# A nanobody interface on a bacterial S23 ribosomal protein

The starting design is a nanobody of 116 residues that lies against a largely helical face of its target, a bacterial S23 ribosomal protein, using all three complementarity-determining regions (CDRs) and part of its framework. Every structure and every change in binding described here is computed rather than measured.

Target sequence: MYGSFEDLEVWKQCRVLRQMIFILVKKFPTSEKFTLTDQILRSSRSPCANIAEGHGRFHYQQNSNFCRIARGSLTETLNHLSDALDCEYIANEEFLIHKDHILHCIKILNGYILYLKKKKDSDD

Starting design: EVQLVESGGGLVQPGRSLTLSCAASGFISSDVIMGWYRQAPGKQRELVAAIAGDYTIYADSVKGRFTISRDNAKNSIYLQMNSLRPEDTALYYCAAADDDYDEEYWGQGTQVTVSS

Computed backbone of the complex, before any changes:
């Protein structure tokens, strides 16, 4: 595990999601400021933070554990998007474009977790 | 301070093409997401296309017809809109967001009208 977490594809893609959500929440009503808006901002920022923290751990299993937390936060973000759709804060097409990017992030993250498992197994 | 200025809108016949341009004053890193949003009368503003670094994202309704690109030397993004349809009629906004600095920027919009 050499180089900055900023070089990781999974981190870059999660950062794109974080920025998409940052723009998206501007259309949520102020009544949600401390509820849905706060919740989705936290869950969408969590993947980048956990991927970065895992990368700073030099043990592949510890890194993988942080990546699993990041994956959970990605699915949590999808749940919050579903809530936003149900409340009619976003349209269906906008929901789908964000959902598709979340699923893309999960795919890359699953590949990275598998890579870490293989690296751990070969070092044993 | 960053300001975004859109151009290239207009009235066109269905099936024709337009290219929208968005020039940013001030520096925007190529890693920062920039995108095009549109709002038709009586509808919510919706994401059309976005670009961050090498990654592009498109709404399903425009895939295969629209292409977003970035020219970092000109500090600009573009939206090539081919095979335009009446339902593409909207006010198109350029936006950029850098949540590392809690900053978002929006242009004033450029009108695209597709009518026979």
């Amino acid at each position: 595990m050499y180089g900055s977490f900023e070089d990781l594809e999974v981190w870059k893609q999660c950062r794109v999601l974080r920025q998409m959500i940052f723009i998206l929440v501007k259309k949520f009503p102020t009544s949600e400021k401390f509820t849905l808006t706060d919740q989705i901002l936290r869950s969408s920022r969590s993947p980048c933070a956990n991927i970065a923290e895992g990368h700073g751990r030099f043990h592949y299993q510890q890194n993988s554990n942080f990546c699993r937390i990041a994956r959970g936060s990605l699915t949590e973000t999808l749940n919050h998007l579903s809530d936003a759709l149900d409340c009619e804060y976003i349209a269906n097409e906008e929901f789908l474009i964000h959902k598709d990017h979340i699923l893309h992030c999960i795919k890359i993250l699953n590949g990275y977790i598998l890579y870490l498992k293989k690296k751990k197994d070969s070092d044993d | 301070e960053v300001q975004l200025v859109e151009s290239g809108g207009g009235l066109v016949q269905p099936g024709r093409s337009l290219t929208l341009s968005c020039a940013a004053s001030g520096f925007i890193s190529s890693d920062v997401i920039m995108g095009w949003y549109r709002q038709a009368p009586g509808k919510q503003r919706e994401l059309v296309a976005a670009i961050a670094g090498d990654y592009t994202i498109y709404a399903d309704s425009v895939k295969g017809r629209f292409t977003i690109s970035r020219d970092n030397a000109k500090n600009s993004i573009y939206l090539q809109m081919n095979s335009l349809r009446p339902e593409d009629t909207a006010l198109y906004y350029c936006a950029a967001a850098d949540d590392d600095y809690d900053e978002e920027y929006w242009g004033q919009g450029t009108q695209v009208t597709v009518s026979s």

Residues are numbered sequentially along each chain, not by an antibody scheme. In CDR1, the backbones of D31 and I33 form hydrogen bonds with target R15 and Q19. In CDR2, Y55 rests on target Q13, and I57 sits among target M20, I97 and H101. CDR3 brings D99 and D100 to the basic patch formed by target R15 and R18 and also covers target F22, I23 and K26, while the framework reaches target I23, K27, E93 and I97.

Each variant is made from, and compared with, the best design so far, called the template. At first this is the starting design.

## CDR3, CDR1 and the basic patch

The first variant, D98->L with D102->Y in CDR3, is a poorer predicted binder. In the template, D98 only grazes target R15 and Q19, and D102 lies against target F22. The variant has no reliable pose, so its contacts are unknown. Removing two negative charges near a basic surface may be costly, but the effects of the two edits cannot be separated.

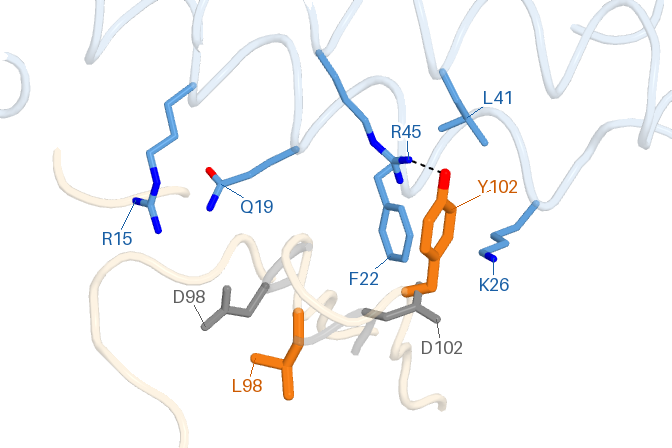
D98->L and D102->Y near target R15, Q19, F22 and K26, with old side chains in gray, new ones in orange and target residues in blue. Dashes in these pictures mark polar contacts in a single prediction; the text follows the consensus of the predictions, so the two can differ.

Combining V32->Y in CDR1 with A97->V in CDR3 is predicted to diminish binding. V32 makes only marginal contact with target R15 and Q19, whereas A97 touches target I23 and bonds to target Q19 through its backbone. Both replacements are larger and could obstruct this close approach, although the modelled complex is too uncertain to show a clash.

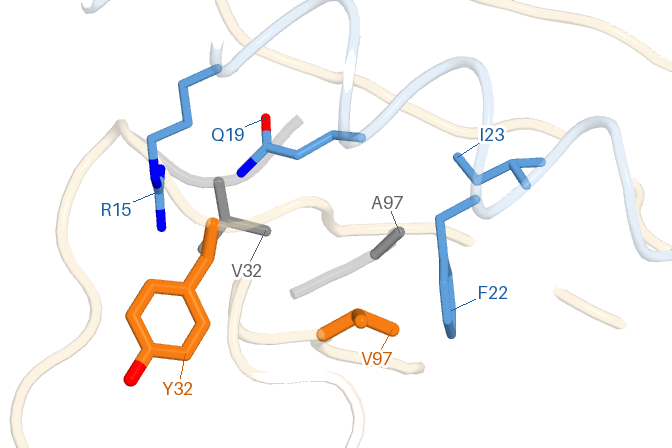
V32->Y and A97->V beside target R15, Q19, F22 and I23.

The single edit D99->G gives a poorer predicted binder. The aspartate lies against target R18 and F22 and forms a salt bridge with the arginine. Glycine has no side chain for either role and makes a loop more flexible, which may be why no dependable pose emerges.

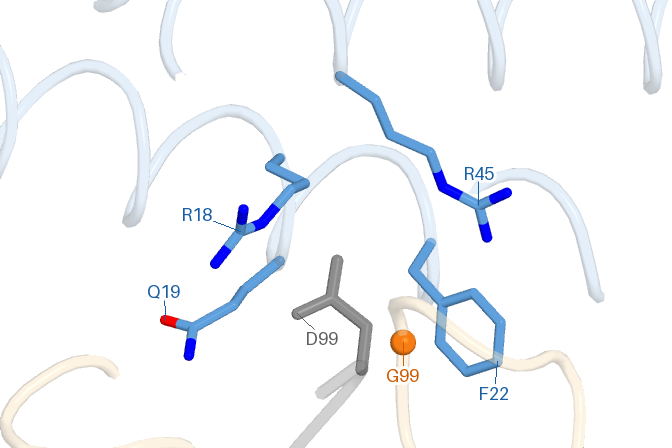
D99->G with target R18, Q19 and F22.

With I33->N and D99->E together, binding is predicted to diminish. I33 lays its side chain on target Q19, a contact that the more polar asparagine may serve less well. Glutamate keeps the charge facing target R18 but extends it by one carbon. The variant cannot be placed with confidence, and either edit could be responsible.

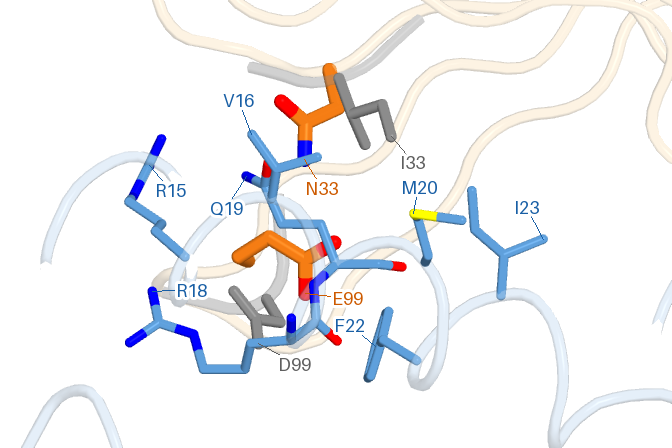
I33->N and D99->E, overlaid on the template's pose, near target R18, Q19, M20 and F22.

Pairing I33->Q with the CDR2 edit I57->L also yields a poorer predicted binder. The edits disturb two separate sites, one at target Q19 and the other among target M20, I97 and H101. Glutamine adds polarity at the first, and leucine moves the branch point of the side chain at the second. Without a trustworthy pose, it is unclear which matters.

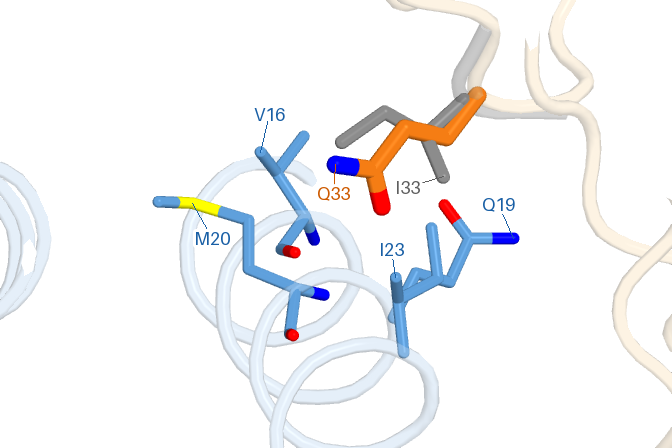
I33->Q, overlaid on the template's pose, with target V16, Q19, M20 and I23.

The edits D31->Y and D102->L are predicted to diminish binding. D31 bonds to target R15 through its backbone, which tyrosine could in principle still do, and leucine would seem a reasonable partner for target F22. The binding geometry nevertheless becomes uncertain. Added bulk or the loss of two acids may be the cause.

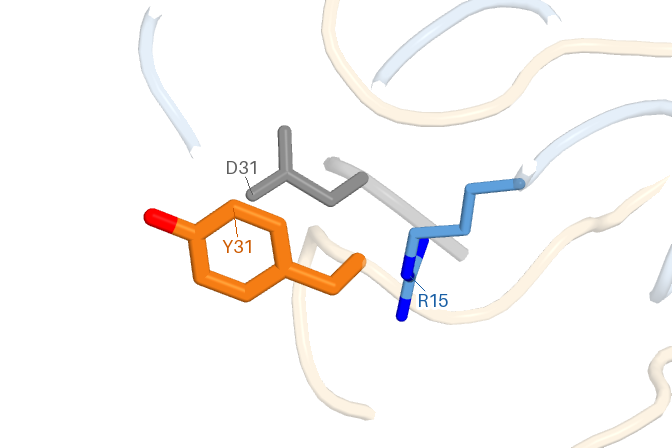
D31->Y next to target R15.

Reversing a charge with D99->K makes a poorer predicted binder. Lysine cannot replace the salt bridge to target R18 and would be expected to repel the arginine, though no reliable structure shows this. Together with the glycine result, this suggests that position 99 needs an acid.

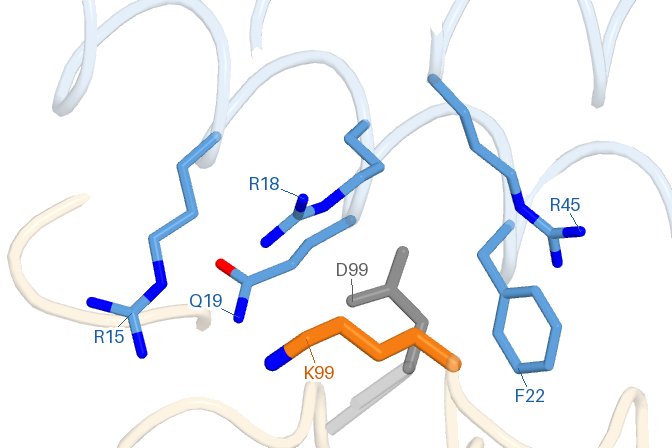
D99->K among target R15, R18, Q19 and F22.

A variant carrying D31->I and D102->Y is likewise a poorer predicted binder. Once more, larger hydrophobic residues replace the aspartates beside target R15 and F22, and once more the pose is unresolved. Hydrophobic bulk at both sites together appears unhelpful, but neither position is tested alone here.

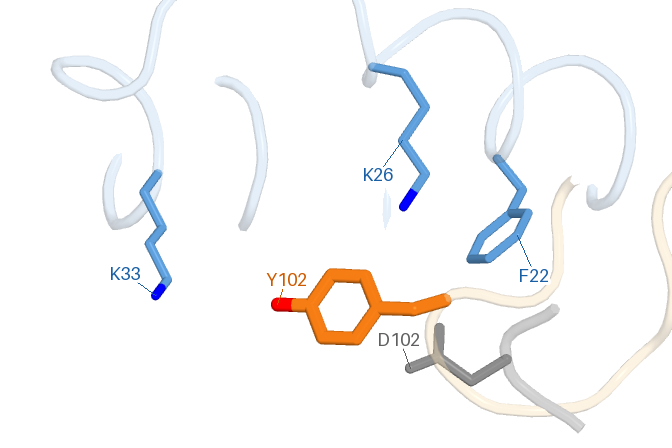
D102->Y, overlaid on the template's pose, near target F22, K26 and K33.

## CDR2 and CDR3 along the target's first helix

The CDR2 edit Y55->I is predicted to boost binding greatly. Where tyrosine rests only on target Q13, isoleucine fits against target K12, Q13 and V16. Elsewhere, binder I57 gains contact with target V16, and binder Q44 gains a hydrogen bond to the backbone of target Y89. A compact aliphatic side chain plausibly suits this surface, formed by a valine and the hydrocarbon stems of two polar residues, and may let the whole nanobody seat better. This variant becomes the template.

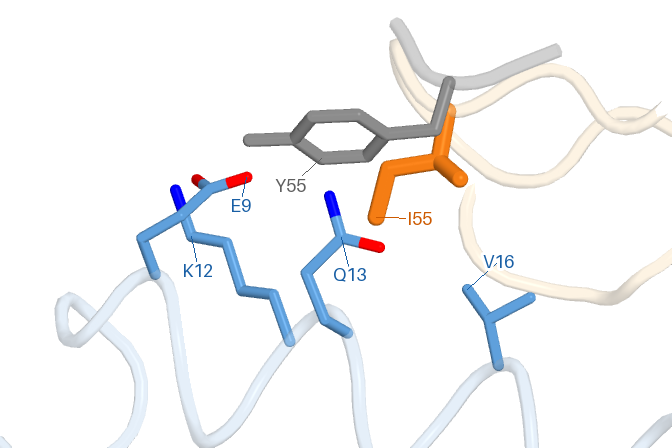
Y55->I with target E9, K12, Q13 and V16.

On this template, A97->M with D99->V produces a far poorer predicted binder. A97 now sits against target F22 and I23, where there may be little room for methionine, and valine cannot keep the salt bridge from position 99 to target R18. The new contacts cannot be assigned. Because losing the acid is already unfavorable in single edits, the share due to methionine is unknown.

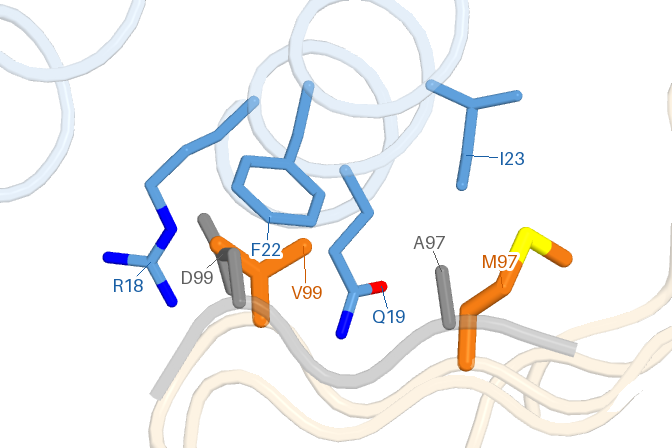
A97->M and D99->V beside target R18, Q19, F22 and I23.

D102->G leaves predicted binding about the same, and the template keeps its aspartate. That residue only brushes target F22 and K26 in this template, and glycine retains a faint contact with the phenylalanine. The side chain thus seems dispensable, so its removal alone is unlikely to explain the earlier paired edits involving position 102.

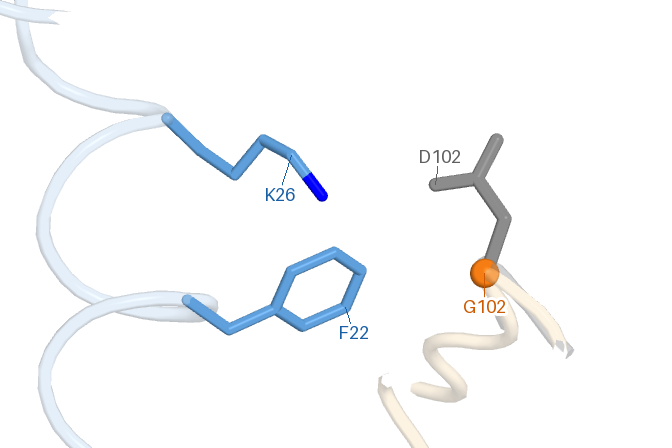
D102->G near target F22 and K26.

Restoring tyrosine with I55->Y, alongside D99->E, is predicted to diminish binding sharply. Glutamate preserves the salt bridge to target R18 and the contact with target F22. Tyrosine touches target K12, Q13 and V16 and even adds packing and a hydrogen bond with target E9, while binder D102 settles on target F22. However, binder I57 leaves target V16, and binder Q44 loses its packing on target K27 and its bond to target Y89. The earlier result at position 55 casts suspicion on the tyrosine, but this pair does not isolate it.

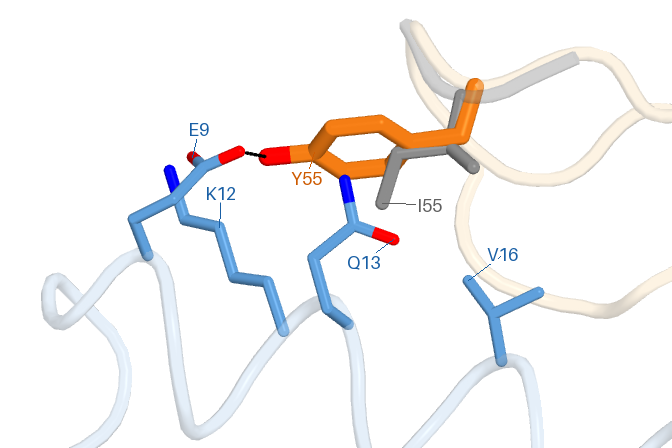
I55->Y with target E9, K12, Q13 and V16.

## CDR1, CDR2 and the surface around target V16 and Q19

In CDR1, D31->G with V32->N gives a better predicted binder. Glycine keeps the backbone hydrogen bond to target R15, so that bond does not require the aspartate side chain. Asparagine, replacing a valine that hardly reaches target Q19, forms hydrogen bonds with both target R15 and Q19, although binder Q44 loses its packing on target K27. A small amide that can both accept and donate suits these polar partners, and glycine may help the loop adjust, but neither edit can be credited alone. Both join I55 in the template.

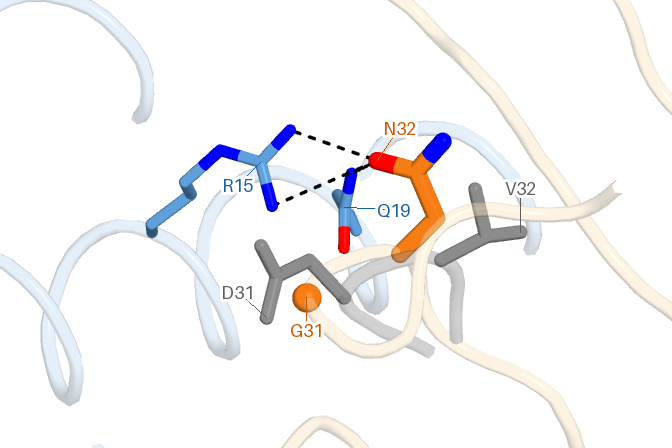
D31->G and V32->N beside target R15 and Q19.

Introducing two tyrosines, I57->Y and D102->Y, is predicted to diminish binding substantially. Binder I57 occupies a largely hydrophobic site made by target V16, M20, I97 and H101, while D102 touches only target F22. An aromatic ring may be too large for the first site, but the variant has no credible pose, and the second tyrosine may also contribute.

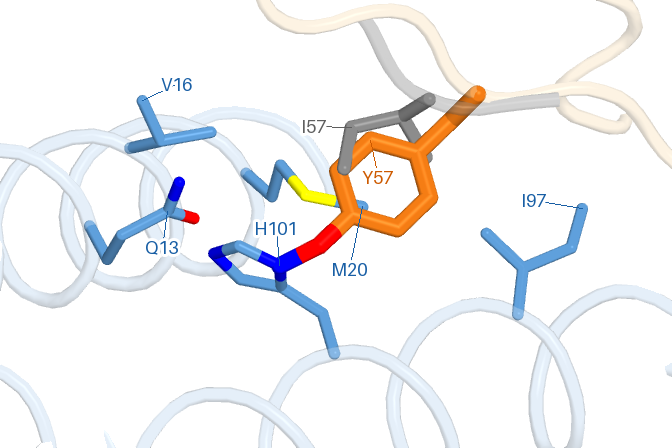
I57->Y among target Q13, V16, M20, I97 and H101.

Predicted binding is essentially unchanged by I57->V, which is not carried forward. Valine, one carbon smaller, still meets target M20, I97 and H101 but no longer reaches target V16. The site evidently tolerates a smaller branched side chain, and that fourth contact appears to matter little by itself.

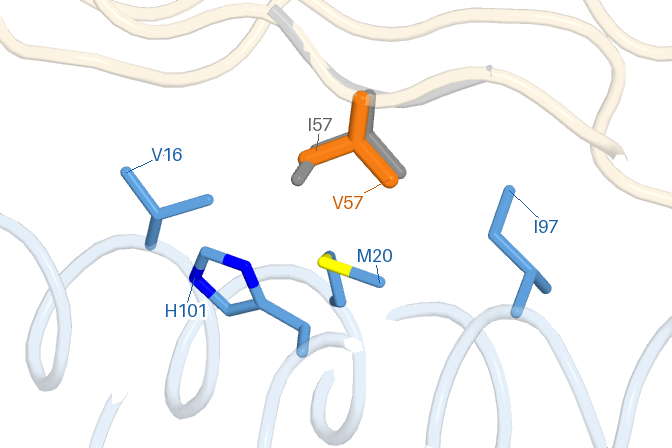
I57->V with target V16, M20, I97 and H101.

The CDR2 edit A52->L makes a comparable predicted binder, so the template stays as it is. Alanine scarcely reaches target V16, whereas leucine lies against target R15 and V16. Binder G31 also gains a backbone bond to target Q19, and binder D102 a salt bridge to target K26. In exchange, binder N32 loses both its hydrogen bonds and binder I33 leaves target M20. These gains and losses may roughly cancel.

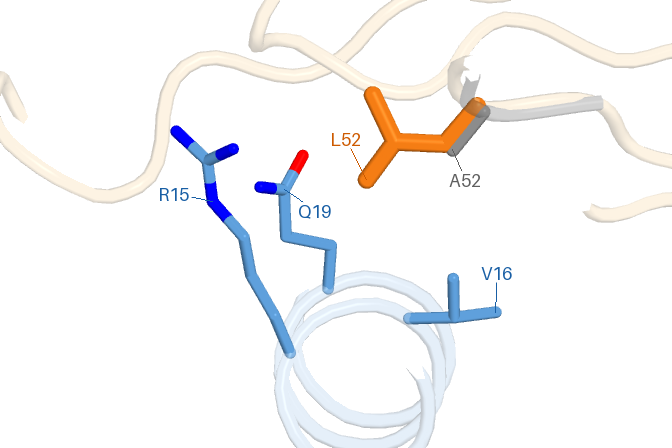
A52->L near target R15, V16 and Q19.

Shortening two side chains, with I33->S in CDR1 and E104->D in CDR3, results in a far poorer predicted binder. In the template, I33 covers target Q19 and M20, and E104 lies along target K26 and forms a salt bridge with it. Serine offers little nonpolar surface, and aspartate may fall short of the lysine. Both explanations are tentative, since the edits come together and the pose is uncertain.

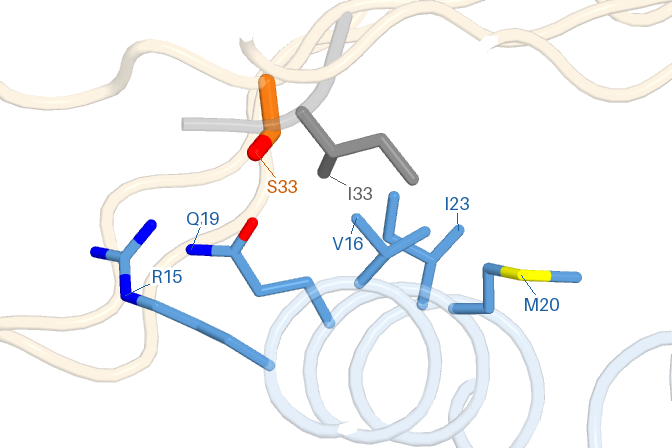
I33->S, overlaid on the template's pose, with target R15, V16, Q19, M20 and I23.

Made alone, I55->Y is predicted to diminish binding greatly. Tyrosine again bonds to target E9 and touches target E9, K12, Q13 and V16, and new hydrogen bonds link binder Q44 to target E88 and binder D60 to target E93. Binder I57 loses target V16, but the valine variant gives up the same contact at no apparent cost. The preference for isoleucine at position 55 is therefore clear, although the contacts do not explain it.

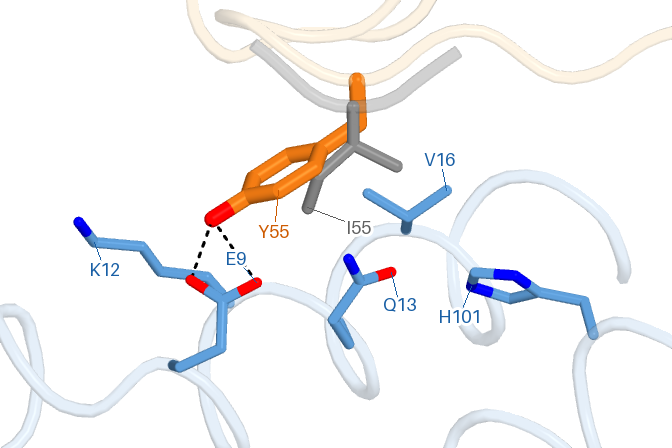
I55->Y with target E9, K12, Q13, V16 and H101.

## The interface as a whole

The best design carries D31->G, V32->N and Y55->I. It is a far better predicted binder than the starting design, and its interface is modelled with confidence.

Final design: EVQLVESGGGLVQPGRSLTLSCAASGFISSGNIMGWYRQAPGKQRELVAAIAGDITIYADSVKGRFTISRDNAKNSIYLQMNSLRPEDTALYYCAAADDDYDEEYWGQGTQVTVSS

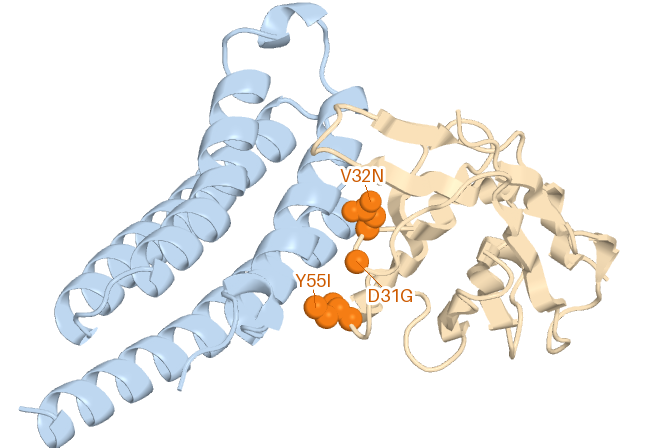
The final complex, with the target in pale blue, the binder in pale orange and the side chains that differ from the start as orange spheres.

The predictions favor compact, branched aliphatic side chains in CDR2. The strongest evidence is for isoleucine over tyrosine at position 55, facing target K12, Q13 and V16. At position 57, either isoleucine or valine serves against target M20, I97 and H101. In CDR1 they favor G31 and N32 as a pair, offering hydrogen bonds to target R15 and Q19. In CDR3 they favor an acid at position 99 opposite target R18, with binder D100 pairing with target R15 and R18 alongside it.

Binder I33, A97 and E104 are reasonable to keep as a hydrophobic contact, a small residue and a long acid respectively, though each is altered only in paired edits. The framework contacts, including Y37 and W106 on target I23 and L47 on target I97, persist but are untested. There is some freedom at position 52, which accepts leucine, and at position 102, which accepts glycine.

The predictions argue against tyrosine at position 55 and against removing or reversing the charge at position 99. Less directly, they disfavor polar residues at position 33 and bulky hydrophobic ones at positions 31, 57, 97 and 102. On this target, additional modelled contacts do not by themselves make a better predicted binder.